# Substitutions in a minibinder against a polymerase/histidinol phosphatase domain protein

The binder covered a largely helical surface of its target, a polymerase/histidinol phosphatase N-terminal domain-containing protein, where nonpolar side chains lay among charged and polar ones.

Target sequence: MTLPRINLHIHSNFSDGKNSIQQIVEGALKRKLNYIAITDHYTDSWKSWVSSLEDDNIISEYLEEITFCQNYLRNNNKHLIIQKGLEVDLGSSEQFVKRIQPYEFDLILFEYLQTLEGIAFVRNVINFWKKLPNDGIKFPILGLAHFDPSYFIYGNTDILIQFLKKFNIYFEFNPRYPQFYSPQYESFFEKIRDNHIPVGIGSDSHSIASIDNLDEPLEMIKYYNLERNLQILIDTLEARNKF

Starting minibinder, 71 residues: DLWTEEQQEAFHARVMEKLREVEELKASGQLTPELADRYYDLGLDFMSEAKDHGGSDEDREAIAAYFDALV

Here is the predicted structure of the unmutated complex.
Amino acid sequence: MTLPRINLHIHSNFSDGKNSIQQIVEGALKRKLNYIAITDHYTDSWKSWVSSLEDDNIISEYLEEITFCQNYLRNNNKHLIIQKGLEVDLGSSEQFVKRIQPYEFDLILFEYLQTLEGIAFVRNVINFWKKLPNDGIKFPILGLAHFDPSYFIYGNTDILIQFLKKFNIYFEFNPRYPQFYSPQYESFFEKIRDNHIPVGIGSDSHSIASIDNLDEPLEMIKYYNLERNLQILIDTLEARNKF
Amino acid sequence: DLWTEEQQEAFHARVMEKLREVEELKASGQLTPELADRYYDLGLDFMSEAKDHGGSDEDREAIAAYFDALV
């Protein structure tokens, strides 16, 4: 059985990406991707030059567009599954992030986790979200986007690892930031492996030209012997999504 | 609201009391995974409270020591 081609971090023109969601789906089909996630920005802290999913009307339109693509792919028996995703800026206020309706999404990424205070912030948000009505809908997959280990390797590594494990948060390998996967962080990645933290692949693509840049992340996963950790996320995706 | 000096001292004492509890449970072999999870959550409560009230670098160091004992 061949390994599915996965990219769980793609921006559309609903935020700062170049392409419509439909163009991304067409590009992903041509590039034989199996799982993608559209993960546009959710933030109240950025300058006015960057669009984001900041109000309920825009979010509804975004989700409707992805739902249309999900139905199209299923009804035409395509071997591509698209996830309703979101990239949450942890520079945002806690109240703004708490307004997210988590059960509307398949996947949520957290970006810019840099401190113990940030860990507490995310914990508070997840606990609040889990108290919301769910109508039997599964809680979204949670991921840690393009994470820089240097913020935690000098005293807080085990705290972070326990946090990822406690809240079932996967660690993203991202081809745009090869410095975050440098061999100087080998002991950090040994802890990721040995604690069975899921790992995934996300390109942070802003145009369709780069949505299949999967080779370097896969080589880094292999280098750290994280193939079993990648399989954990693959199994989660397959269990939640049947072709 | 930012803490007064008395409130900050009381917070620091609470953190240190819980650190001692964790050390005692570890030493006696009574820190079960379930109990460790509760103390981890308490450590995050300490961090959240310190953030809300303008906690010092000393408070952050005490909380970091608390987590070091725990994990």

On binder helix 2, Tyr40, Leu44 and Met47 lay against a patch that included target Leu116, Ile119, Ala120, Ile159 and Phe163. Binder Asp37 paired with target Lys166, and binder Asp41 and Asp45 with target Arg123. Helix 3 and the C-terminal residue supplied further contacts.

All structures and effects on binding described here were computed by a predictive model, and none was measured. Each variant was made from, and compared with, the best design up to that point, called the working design.

## 1. I63V

Predicted affinity (I63V): an improvement over the starting design. Neither isoleucine nor the smaller valine at this helix 3 position made steady contact with the target, so the contacts did not explain the gain. Val63 was carried forward.

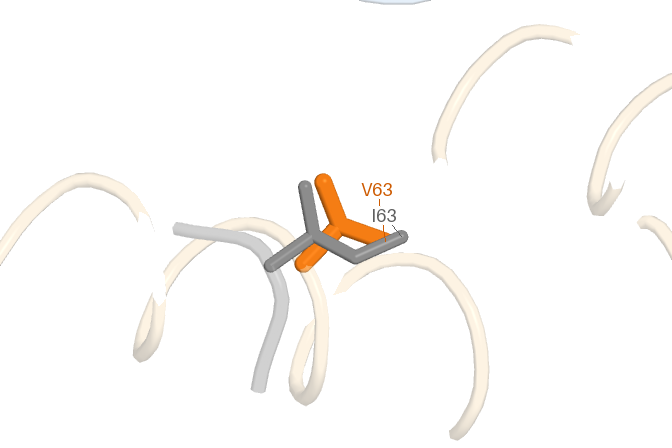
I63V, with the old side chain in gray and the new in orange; target residues, blue in other close-ups, are too distant to be drawn. Dashes in these pictures mark polar contacts in a single prediction; the discussion ignores those that don't recur across predictions.

## 2. Y40W

The Y40W variant was expected to bind more weakly than the working design. On helix 2, Tyr40 had hydrogen-bonded to the backbone of target Ile159 and Phe163 and packed against both, as well as Gln162 and Lys166. Tryptophan hydrogen-bonded to Gln162 instead and lost Ile159, while binder Met47 lost target Ala120. The larger ring probably fitted poorly, and Tyr40 was retained.

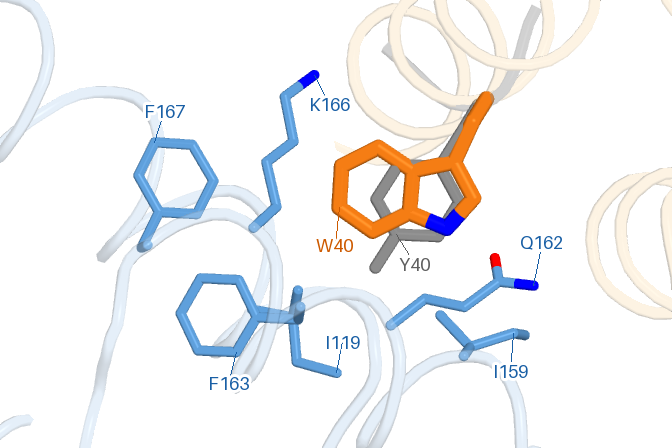
Y40W among target Ile119, Ile159, Gln162, Phe163, Lys166 and Phe167.

## 3. V71F

With V71F, the complex was predicted to form more readily. Valine, in the binder's terminal loop, had reached only target Asp158, whereas phenylalanine also lay against Ile159 and Gln162. The ring presumably buried more of this target helix. Phe71 entered the working design.

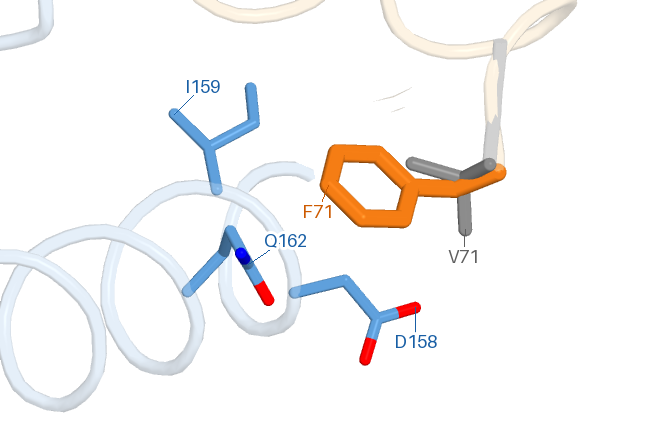
V71F beside target Asp158, Ile159 and Gln162.

## 4. Y40W in the Phe71 background

The modelled grip of this Y40W variant was looser than that of the working design. Tryptophan contacted target Gln162, Phe163, Lys166 and now Phe167, but again gave up Ile159 and the backbone hydrogen bonds. Reaching another aromatic residue apparently did not compensate, and tyrosine stayed.

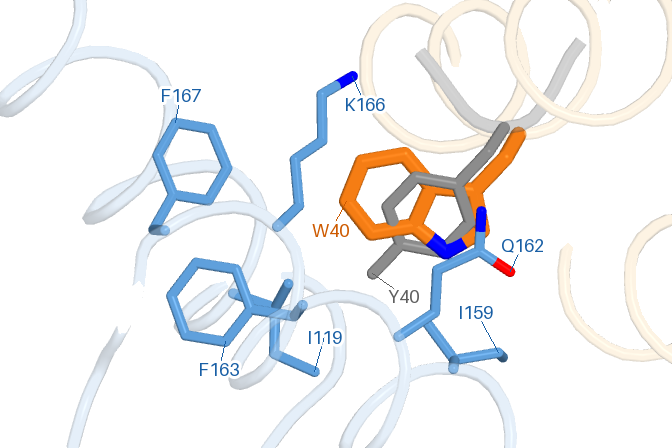
Y40W with target Ile119, Ile159, Gln162, Phe163, Lys166 and Phe167.

## 5. A50V

A50V left the computed affinity about unchanged. Ala50, on helix 2, had no steady target contact, and valine only grazed target Glu117. Binder Lys51 gained packing against target Phe121, to no evident benefit. Position 50 seemed peripheral, and the substitution was not kept.

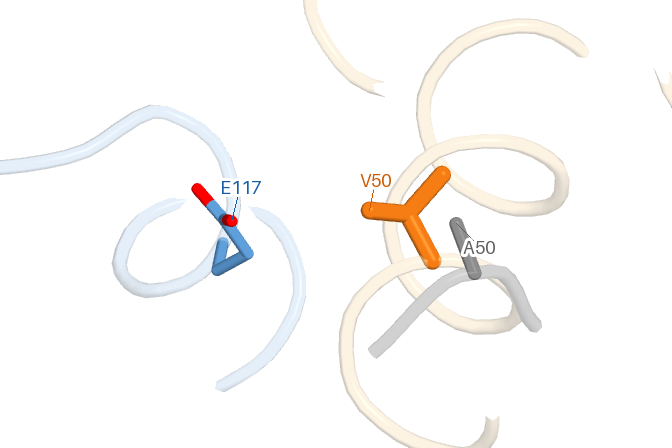
A50V near target Glu117.

## 6. D68E

After D68E, the predicted interaction was essentially undisturbed. Asp68, on helix 3, had brushed target Gly155, and the longer glutamate found no lasting partner. With the charge preserved, there was probably little to lose. Asp68 remained.

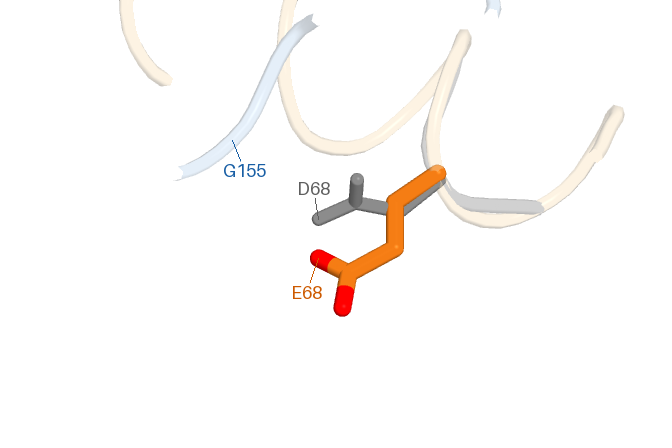
D68E near target Gly155.

## 7. R60H

Predicted affinity (R60H): no clear departure from the working design. Arg60, on helix 3, had packed against target Glu117 and formed a salt bridge with it. Histidine preserved the packing and offered a hydrogen bond, which appeared to be an adequate replacement. The working design kept arginine.

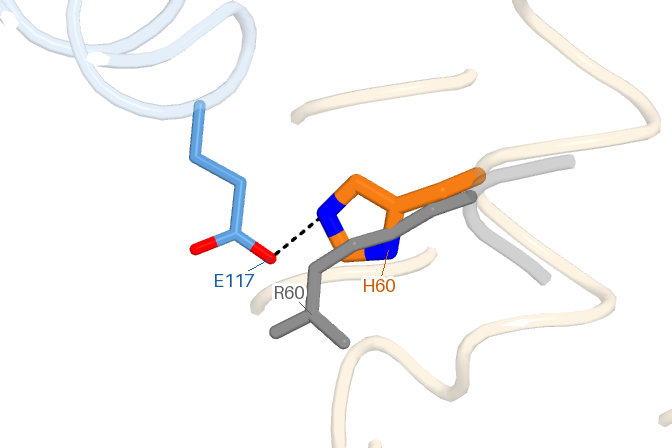
R60H beside target Glu117.

## 8. Y40F

The Y40F variant was expected to bind on par with the working design. Lacking the hydroxyl, phenylalanine made no hydrogen bonds to the target backbone, yet it still packed against target Ile159, Gln162, Phe163 and Lys166. This suggested that the fit of the ring mattered more than those bonds, and that tryptophan had suffered mainly from its shape. Tyr40 was left in place.

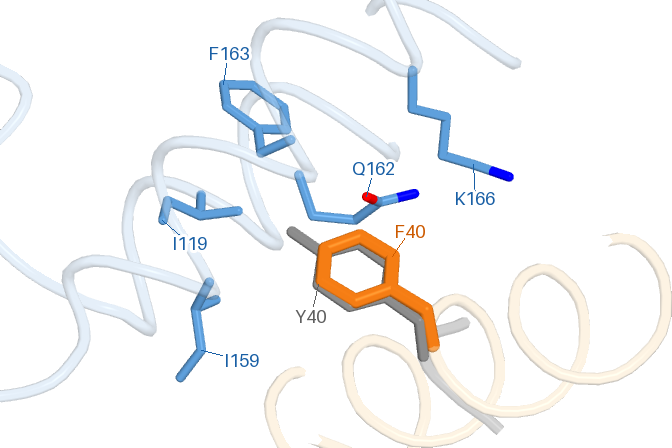
Y40F among target Ile119, Ile159, Gln162, Phe163 and Lys166.

## 9. F71R

With F71R, the complex was predicted to form far less readily. Arginine made a salt bridge to target Asp158 but lost the ring's packing against Asp158, Ile159 and Gln162. A charge pair, probably exposed to water at the chain end, seemed a poor exchange for buried surface. Phe71 was retained.

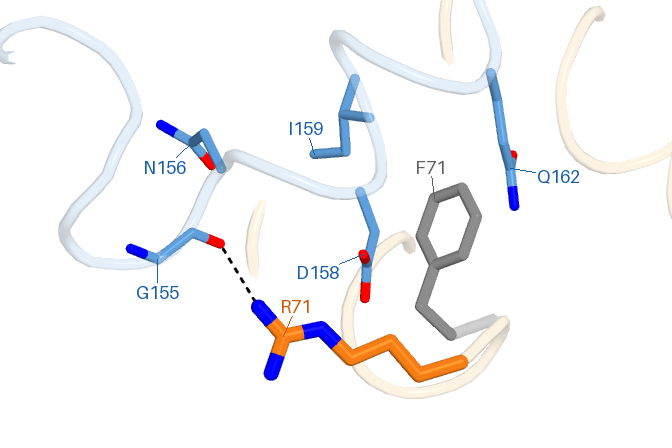
F71R with target Gly155, Asn156, Asp158, Ile159 and Gln162.

## 10. F71K

The F71K variant's modelled grip was much looser than before. Its placement on the target was too uncertain for contacts to be assigned. By analogy with arginine, a flexible cation may have been unable to replace the ring's packing. The variant was set aside.

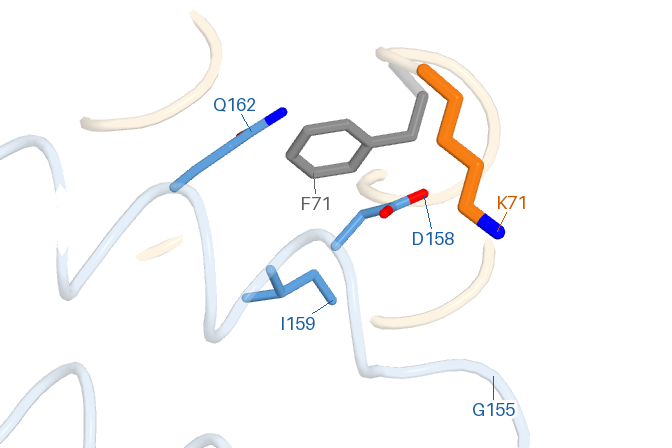
F71K with target Gly155, Asp158, Ile159 and Gln162.

## 11. F71N

F71N lowered the computed affinity. Asparagine hydrogen-bonded to target Gln162 but reproduced none of phenylalanine's packing. The small, neutral amide cost less than either cation, although the result again pointed to a need for nonpolar surface here. Phe71 stayed.

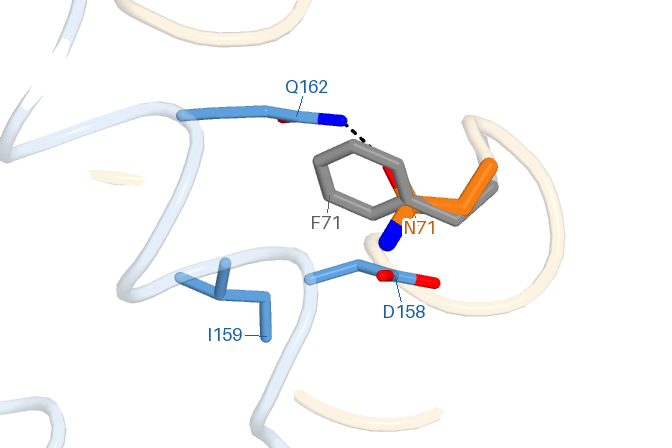
F71N beside target Asp158, Ile159 and Gln162.

## 12. R60A

Owing to R60A, the predicted interaction was severely undermined. Alanine lost both the salt bridge and the packing with target Glu117, leaving no steady contact. Since histidine had been tolerated, the position appeared to need a side chain that could reach and bond to this glutamate, with or without a salt bridge. Arg60 was kept.

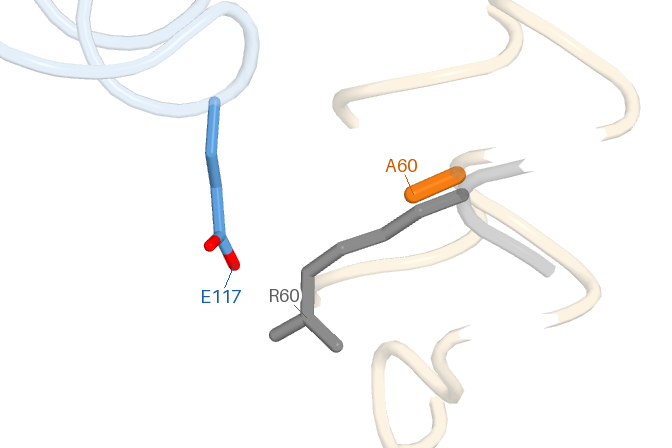
R60A near target Glu117.

## 13. D41N

Predicted affinity (D41N): a decline from the working design. In that design, Asp41 on helix 2 formed salt bridges with target Arg123 and Lys166. Asparagine kept the backbone hydrogen bond to Arg123, but its side chain offered that residue only a neutral hydrogen bond. Packing was also lost between binder Tyr40 and target Lys166, and between binder Met47 and target Ala120. The similar size of the two side chains implicated the missing charge, and Asp41 remained.

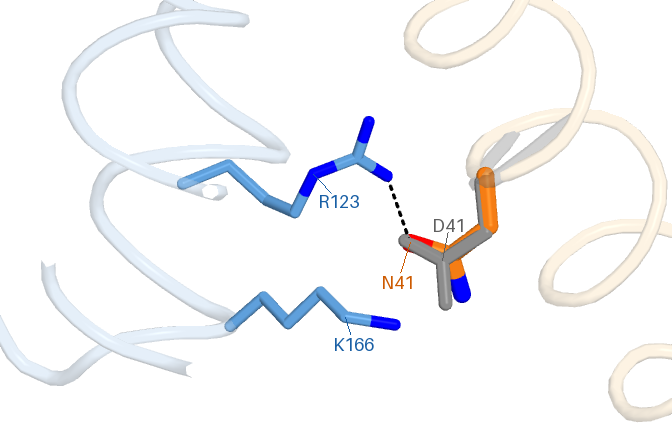
D41N with target Arg123 and Lys166.

## 14. D41V

The D41V variant was expected to bind far more weakly than the working design. Valine made only glancing contact with target Arg123 and Lys166, without the salt bridges or backbone hydrogen bond, and binder Leu44 lost target Ile119. Removing all polar bonding here plausibly explained why valine fared worse than asparagine. It was not adopted.

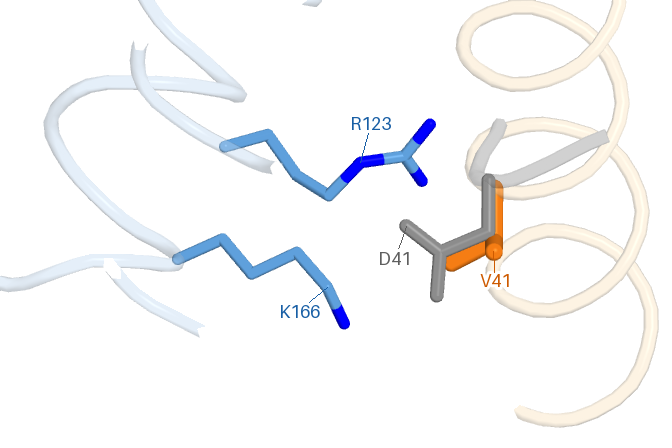
D41V with target Arg123 and Lys166.

## 15. F67L

With F67L, the complex was predicted to form more readily. Both residues at this helix 3 position packed against target Ile159, but with leucine the adjacent binder Asp68 gained a hydrogen bond to Asn156, in a target loop. The smaller side chain may have let the helix settle more favorably. Leu67 was carried forward.

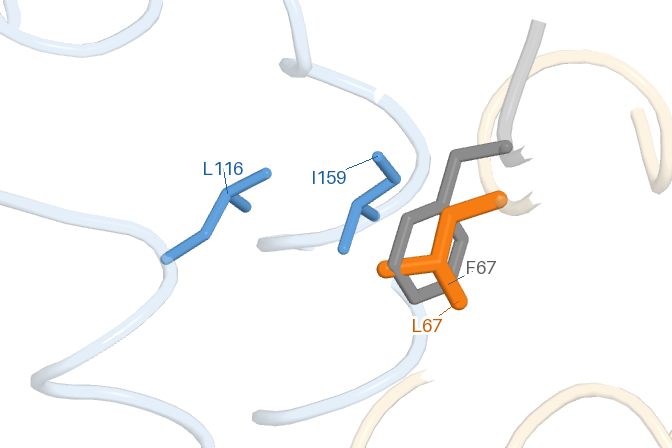
F67L beside target Leu116 and Ile159.

## 16. D45W

The D45W variant's modelled grip was looser than before. Asp45, on helix 2, had formed a salt bridge with target Arg123, which tryptophan scarcely reached. The backbones of binder Asp41 and Leu44 also lost their hydrogen bonds to that arginine, and binder Asp68 lost its bond to target Asn156. Asp45, which probably helped hold the arginine in position, was retained.

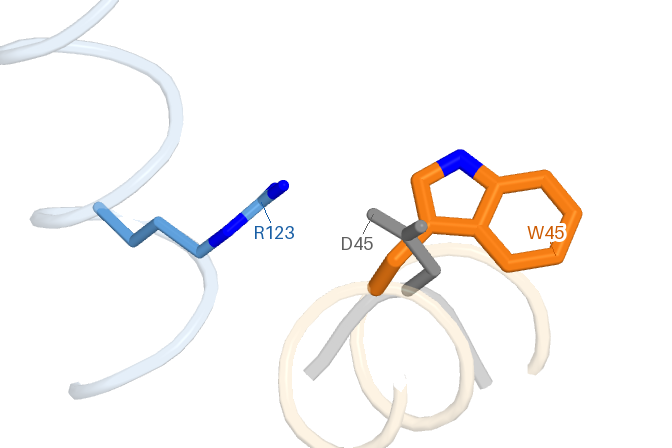
D45W near target Arg123.

## 17. F71W

F71W reduced the computed affinity. Tryptophan still packed against target Asp158 and Gln162 but missed Ile159, which binder Asp68 now touched. Aromatic character alone therefore seemed insufficient: of the residues tried at position 71, only phenylalanine was seen to pack against this isoleucine. Phe71 was kept.

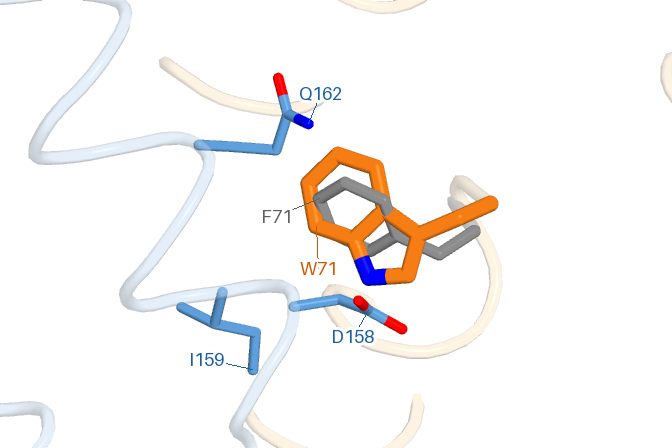
F71W beside target Asp158, Ile159 and Gln162.

## 18. Y40L

Owing to Y40L, the predicted interaction was greatly weakened. Leucine only skimmed target Ile159 and Gln162, losing Phe163, Lys166 and the backbone hydrogen bonds. Binder Asp68 also lost its bond to target Asn156. Given that phenylalanine had been tolerated, the site appeared to need the reach and flat face of a ring in addition to hydrophobicity. Tyr40 stayed.

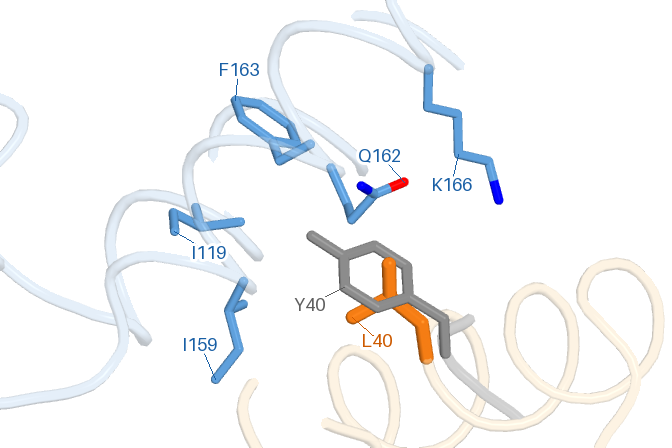
Y40L among target Ile119, Ile159, Gln162, Phe163 and Lys166.

## Final design and preferences of the target

The best design combined I63V, V71F and F67L. It was predicted to bind far better than the starting design, and its interface was modelled with confidence.

Final sequence: DLWTEEQQEAFHARVMEKLREVEELKASGQLTPELADRYYDLGLDFMSEAKDHGGSDEDREAVAAYLDALF

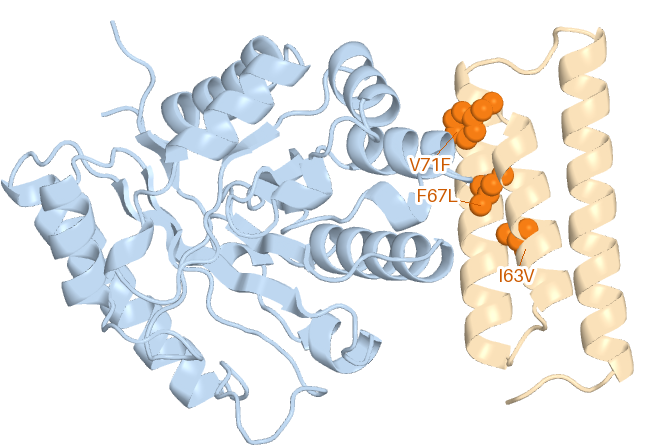
The final complex, with the target in pale blue, the binder in pale orange and side chains that differ from the start as orange spheres.

The predictions favored well-fitted side chains around target Ile159: tyrosine or phenylalanine at binder position 40, phenylalanine at 71 and leucine over phenylalanine at 67. They also favored valine over isoleucine at binder position 63, for reasons the contacts did not reveal.

Around this patch, they favored aspartates at binder positions 41 and 45 facing target Arg123, and arginine or histidine at binder position 60 facing target Glu117. Binder Asp37, Leu44, Met47, Ser48 and Lys51 also made contacts but were never varied, and binder Asp68 was not retested once it reached target Asn156.

On these predictions, the binder should avoid tryptophan at 40, 45 or 71, leucine at 40, cationic or small polar residues at 71, loss of the negative charge at 41, and a side chain at 60 too short to reach target Glu117.